# Mutating a minibinder against a Corynebacterium acetyltransferase

Target, an acetyltransferase from Corynebacterium: MSSEEKNIQVTHDAENTKYVLTVDGQEAGAAHYVNVADGVRDFNHTVVDDAFRGQGLSKPLISSALDQSREDGVKVIATCPAVRKLVRTTGAYKDIIIKASDLEQDN

Starting minibinder: GEELAEEIREINAFLAKFDDADVFKSMSDEEYAAYEEEYSKSDDPEFRAAALNFLRLMRENRNDKNARYEIHEAFVVEANRILDELEAQQ

Folding the sequences together gives this model.
Amino acid sequence: MSSEEKNIQVTHDAENTKYVLTVDGQEAGAAHYVNVADGVRDFNHTVVDDAFRGQGLSKPLISSALDQSREDGVKVIATCPAVRKLVRTTGAYKDIIIKASDLEQDN
Amino acid sequence: GEELAEEIREINAFLAKFDDADVFKSMSDEEYAAYEEEYSKSDDPEFRAAALNFLRLMRENRNDKNARYEIHEAFVVEANRILDELEAQQ
């Protein structure tokens, strides 16, 4: 049990508009977004580096990024297929998910 | 209706069950056959075809890590598309 446990952290890099995944202090991937309006982040690309694939890391990366987005009070557009899958399969985060068409209104 | 909602739930359950492409490396031929039989009974013909094709490709490529990830990514795109269409009918 403990020998299979990893120290996974997801850190918001707002300057570069990404959430960086680290595993035992080593950068392992990121969830990228674009600020498409005030308080709206469009998550459009998720990557887990080749060396870290096969460890189930995409889910904690995306979940943490969405948790942190909720804490920041922003709304999310789920353009990335992996983010769409996570929202659909967990039933979570619908409180912050909006569609791009919802931006027709003033922000 | 309710039949449409059940199809949506089936697809989401499939996505959740197979959300890690590396699970396919260690699945036995018996496990593949059991899943293939289960999903051959899906009422949604488009999802049925996609699921069976996905399982077949994963079995054929179980020892090729890059192929497993490409197959999984392609399936997620297709499943999202099918779900979008079904949800639009609700």

All structures and binding outcomes here are computed predictions, and none was measured.

## N80W and D84E

The first mutant combined N80W and D84E in the binder's fourth helix, and it ranked far worse than the starting design. N80 had hydrogen-bonded to target R88 and the backbone of target P81, while D84 had formed salt bridges with target R84 and R88. The mutant could not be placed confidently on the target. Either the bulky tryptophan or the longer acid may have upset this polar network.

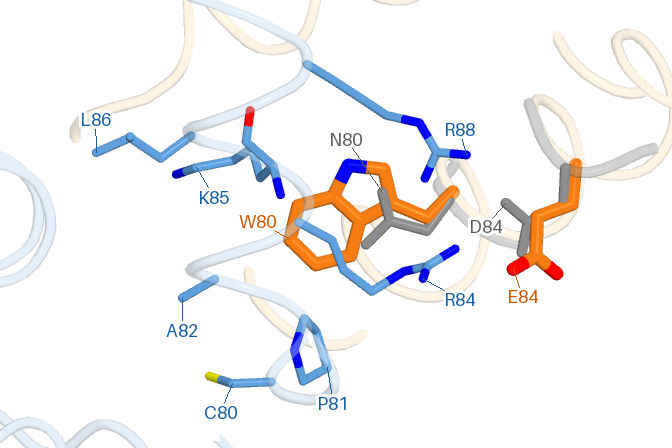
N80W and D84E laid onto the earlier pose, with old side chains in gray, new ones in orange and target residues, including P81, R84 and R88, in blue. Each close-up shows one of several predicted models, with close polar atoms joined by dashes; the text follows the consensus of the predictions, so the two can differ.

## L83E

L83E, also in helix 4, greatly reduced predicted binding. The leucine had rested against target R88. Glutamate might seem a natural partner for arginine, but no reliable complex emerged. Arginine also has a nonpolar stem, which leucine may suit better than a charged group does.

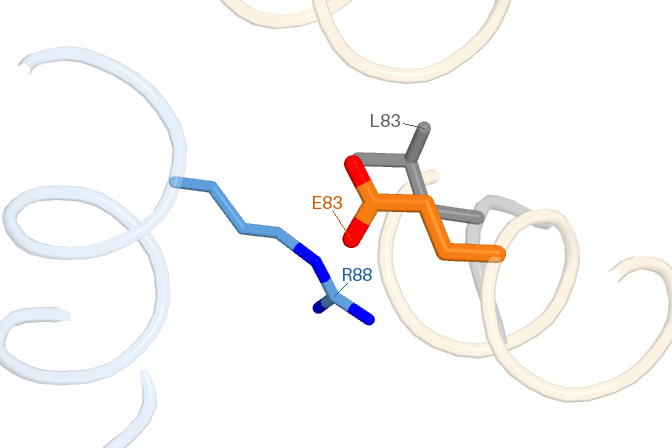
L83E laid onto the earlier pose, beside target R88.

## D84W

With D84W in helix 4, the design ranked far worse. The aspartate had paired with target R84 and R88, and tryptophan has no negative charge to offer them. Losing that pairing, adding bulk or both could explain the drop, though the mutant's position on the target was uncertain.

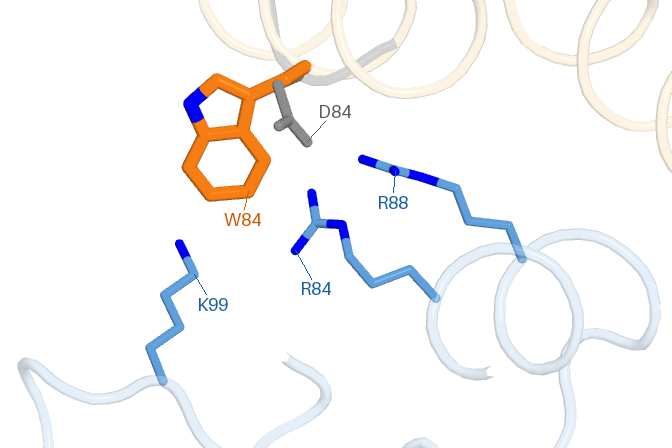
D84W laid onto the earlier pose, with target R84, R88 and K99.

## L55F

L55F, in the binder's third helix, improved predicted binding. Neither leucine nor phenylalanine kept a consistent contact with the target, so the contacts do not explain the gain. An effect on the binder's own packing is possible. This mutant replaced the starting sequence as the best design so far, and L55F was carried forward.

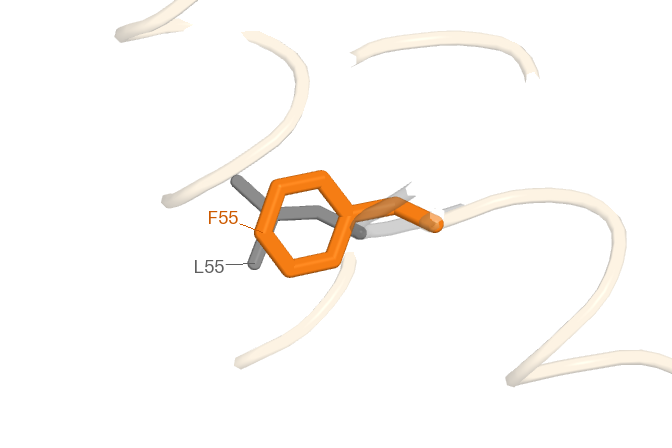
L55F, with no target residue close enough to be drawn.

## L15R

Introducing L15R into helix 1 was predicted to weaken binding sharply against the L55F design. Leucine had lain against target K85, and the mutant gave no dependable binding arrangement. Arginine would bring a positive charge next to that lysine, making repulsion a plausible cause.

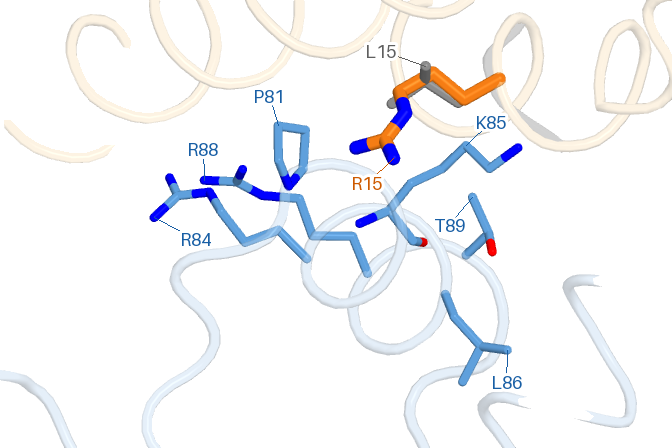
L15R laid onto the earlier pose, with target residues including K85, R88 and T89.

## D20E and L83A

This mutant paired D20E, in the loop after helix 1, with L83A in helix 4, and ranked far below the best design so far. D20 had made no lasting target contact, whereas L83 had leaned on target R88. Alanine offers less surface for that packing, but with paired mutations and an uncertain complex, the loss cannot be assigned to either.

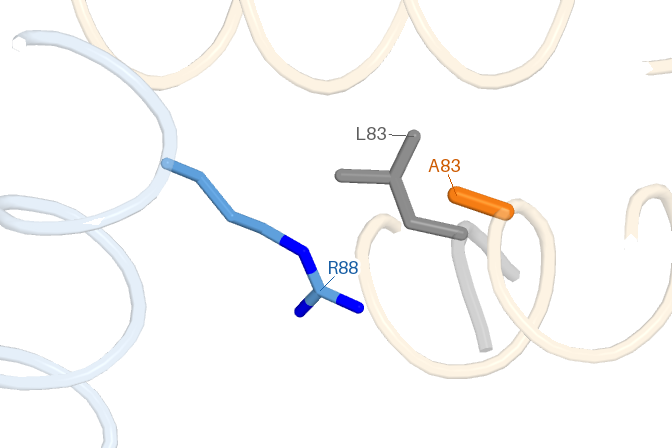
L83A laid onto the earlier pose, next to target R88.

## L15M

Predicted binding fell steeply with L15M in helix 1. Leucine had contacted target K85, and the mutant's placement was too doubtful to show what methionine did. Because methionine is also nonpolar, charge cannot be the whole story at this position. Its longer, unbranched side chain may fit less well, a drawback arginine would share.

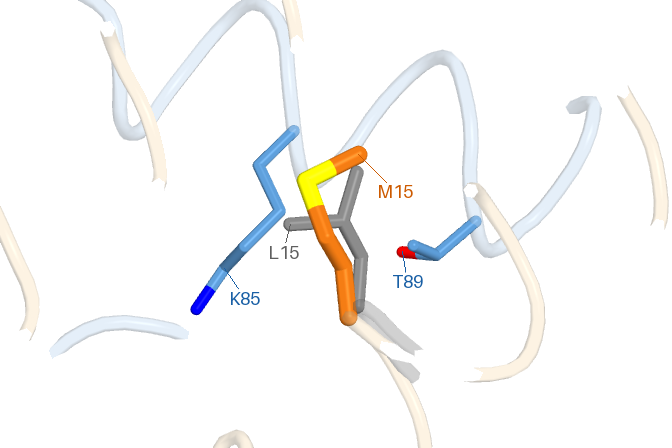
L15M laid onto the earlier pose, with target K85 and T89.

## F18L and D20E

Together, the loop mutations F18L and D20E ranked far worse. Neither original residue had touched the target consistently, and the mutant had no trustworthy pose, so contacts leave this result unexplained. F18 may help support the binder's loop, but its mutation was not tested alone.

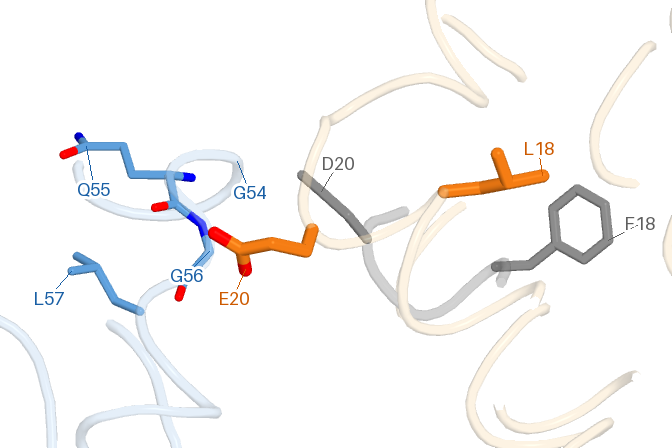
F18L and D20E laid onto the earlier pose, with target G54, Q55, G56 and L57.

## N80W

On its own, N80W in helix 4 strongly reduced predicted binding. The asparagine had sat against target R84 while hydrogen-bonding to target R88 and the P81 backbone. No convincing complex was found with tryptophan, whose large ring probably cannot reproduce the small amide's bonding geometry. In the L55F design, at least, N80W did not need D84E to cause a large loss.

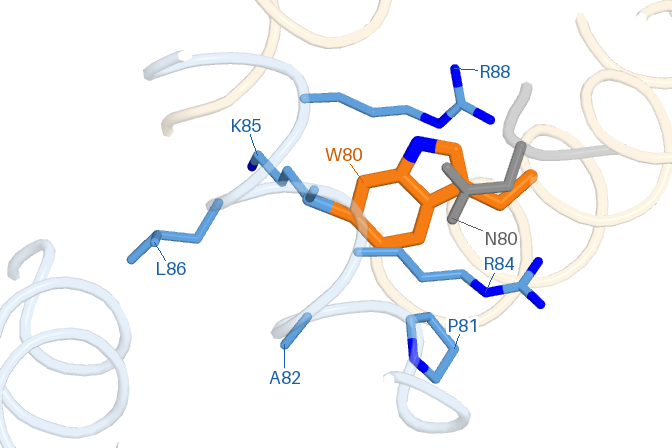
N80W among target residues including P81, R84, K85 and R88.

## L15V

L15V in helix 1 left predicted binding essentially unchanged. Valine kept leucine's contact with target K85 and also touched target T89. Elsewhere, binder D19 gained packing against K85, and binder Y69 met target G54 and hydrogen-bonded to its backbone.

Set beside arginine and methionine, this suggests that position 15 prefers a compact, branched, nonpolar side chain. The added contacts brought no clear advantage, and the best design so far kept its leucine.

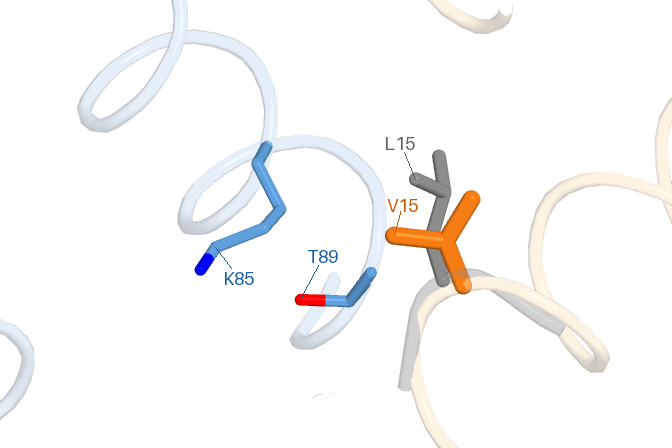
L15V with target K85 and T89.

## S42A and L83A

Combining S42A, in a binder loop, with L83A in helix 4 gave a much worse ranking. Position 42 had no regular target contact before or after, and A83 still touched target R88 as leucine had. The smaller side chain may pack less effectively, which would fit the other losses involving position 83, but an effect of S42A cannot be excluded.

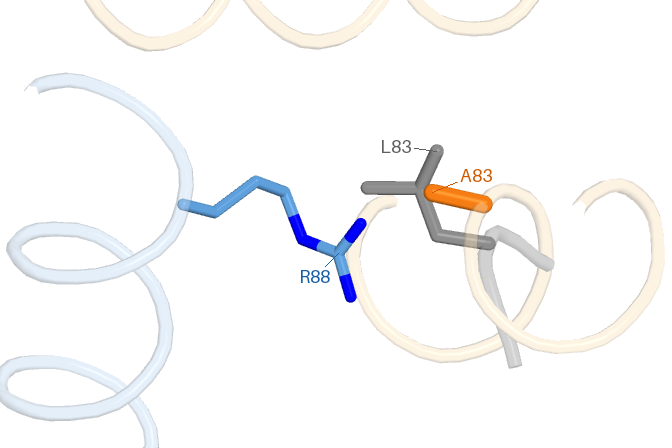
L83A beside target R88.

## D22W and K65W

D22W in the loop after helix 1 and K65W in helix 4 were together predicted to weaken binding greatly. D22 had touched target G54, while K65 had lain along target R53 and hydrogen-bonded to its backbone. The mutant's pose was unresolved. This target loop may have little room for large rings, although either mutation could have been responsible.

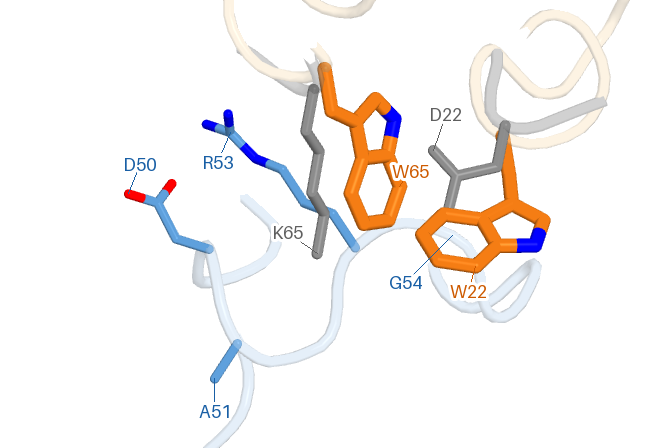
D22W and K65W laid onto the earlier pose, with target D50, A51, R53 and G54.

## D20E and A21S

The neighbouring loop mutations D20E and A21S greatly improved predicted binding. Neither original residue had held a steady target contact. Now E20 formed a backbone-to-backbone hydrogen bond with target G56 and hydrogen-bonded to both the backbone and side chain of target S58, while S21 only grazed target G54. Hydrogen bonds also appeared from the binder's L15 backbone and H72 to target K85, and from binder K65 to the backbone of target A51.

Glutamate's extra reach may help it meet S58, and serine may favor a suitable loop shape. Neither can take sole credit, especially as D20E had also appeared in mutants that ranked far worse. Both mutations joined L55F in the best design so far.

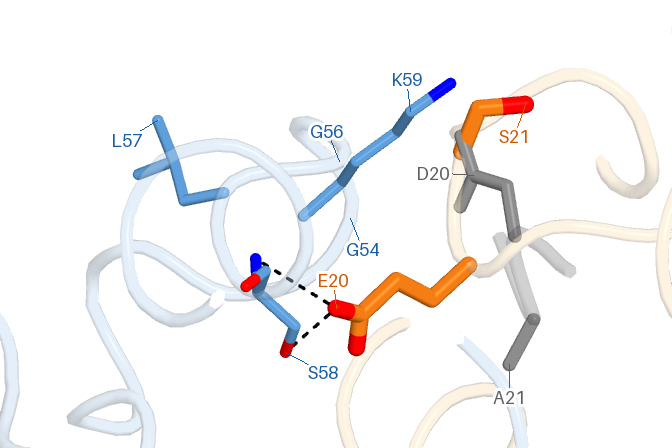
D20E and A21S with target G54, G56, L57, S58 and K59.

## N66S and N80L

The helix 4 pair N66S and N80L ranked far worse than this updated design. N66 had touched target D50, a contact serine did not maintain. L80 nestled against target P81, R84 and R88 but lacked asparagine's hydrogen bonds, and binder K65 lost its bond to the target A51 backbone. Nonpolar packing may be a poor substitute for hydrogen bonding at position 80, though N66S could also have contributed.

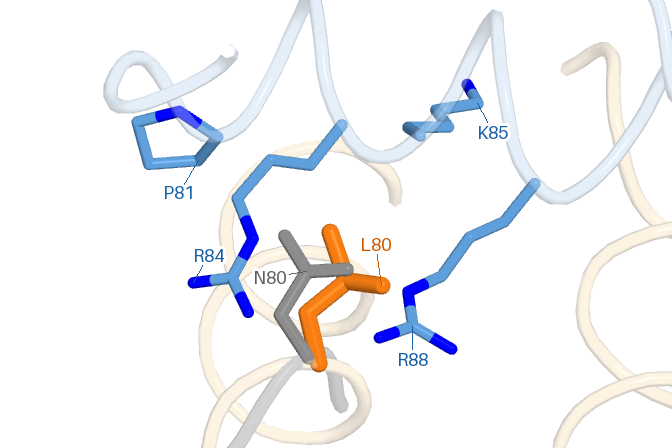
N80L with target P81, R84, K85 and R88.

## A16L and L83R

Predicted binding was much reduced by A16L in helix 1 together with L83R in helix 4. A16 had sat against target T89 and L83 against target R88, and the mutant could not be positioned reliably. Leucine might crowd T89, arginine might repel R88, or both.

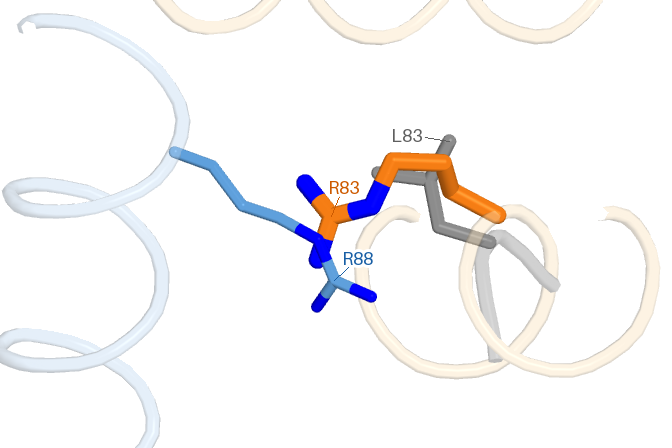
L83R laid onto the earlier pose, near target R88.

## V76F

The V76F mutant, altered in helix 4, ranked far worse. Valine had fitted against target P81 and K85. The phenylalanine ring is probably too large for that spot, although the predicted complex was too uncertain to confirm a clash.

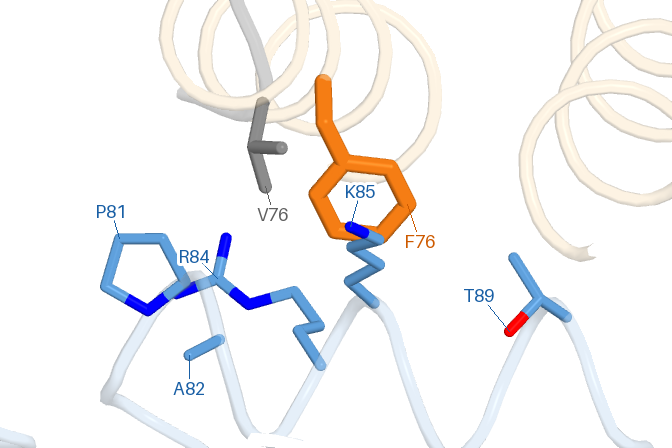
V76F laid onto the earlier pose, with target residues including P81, A82 and K85.

## H72Q

H72Q in helix 4 was predicted to weaken binding substantially. Histidine had both hydrogen-bonded to target K85 and pressed against it, whereas the mutant yielded no well-defined pose. Glutamine can form hydrogen bonds too, so the ring's shape and rigidity may be what mattered.

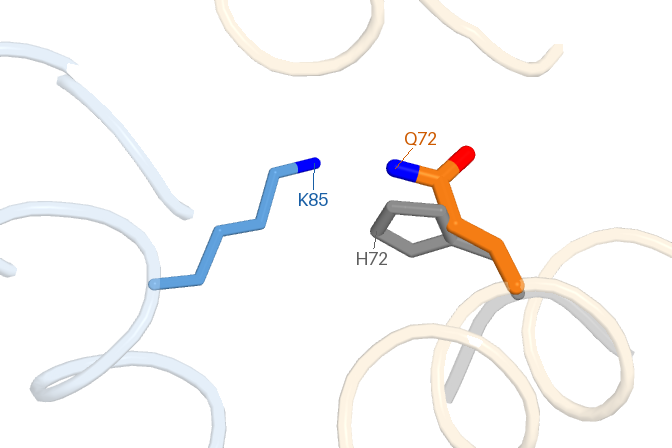
H72Q laid onto the earlier pose, beside target K85.

## The design with D20E, A21S and L55F

The best design overall carried D20E, A21S and L55F. It ranked far better than the start, and its interface was predicted with confidence.

Final sequence: GEELAEEIREINAFLAKFDESDVFKSMSDEEYAAYEEEYSKSDDPEFRAAALNFFRLMRENRNDKNARYEIHEAFVVEANRILDELEAQQ

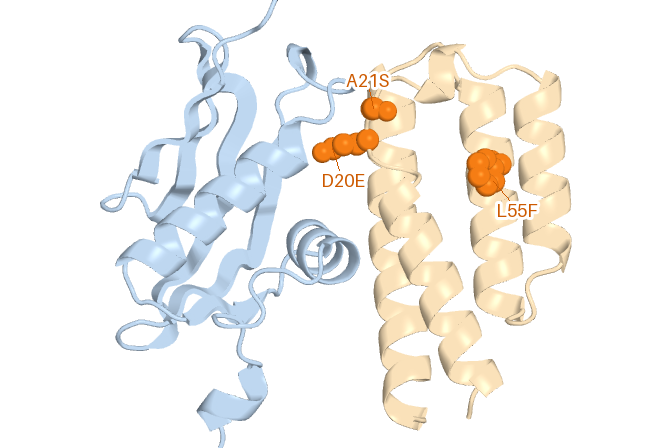
The whole final complex, with the target in pale blue, the binder in pale orange and the side chains changed by D20E, A21S and L55F as orange spheres.

## What this target wants from a binder

Against the target's positively charged helix, the predictions favor acids and precisely sized side chains. Binder D84 formed salt bridges with target R84 and R88, and binder E87 with R88. Binder N80 supplied a small amide for hydrogen bonds to target P81 and R88, while binder D19 and H72 met target K85 with an acid and a polar ring. Modest nonpolar residues completed this face of the binder: leucine or valine at 15, alanine at 16, valine at 76 and 77, and leucine at 83.

Along the target stretch from V48 to S58, the predictions favor hydrogen bonds to the backbone, made by binder E20, D22, K65 and Y69, with N66 resting against target D50. They support keeping E20 and S21 as a pair, along with F55 despite its lack of steady target contact.

They argue against large aromatics at binder positions 76, 80 and 84, long flexible side chains at 15, glutamate at 83 and glutamine at 72. Alanine or arginine at 83, leucine at 80 and tryptophan at 22 or 65 also look risky, though that evidence comes only from paired mutations.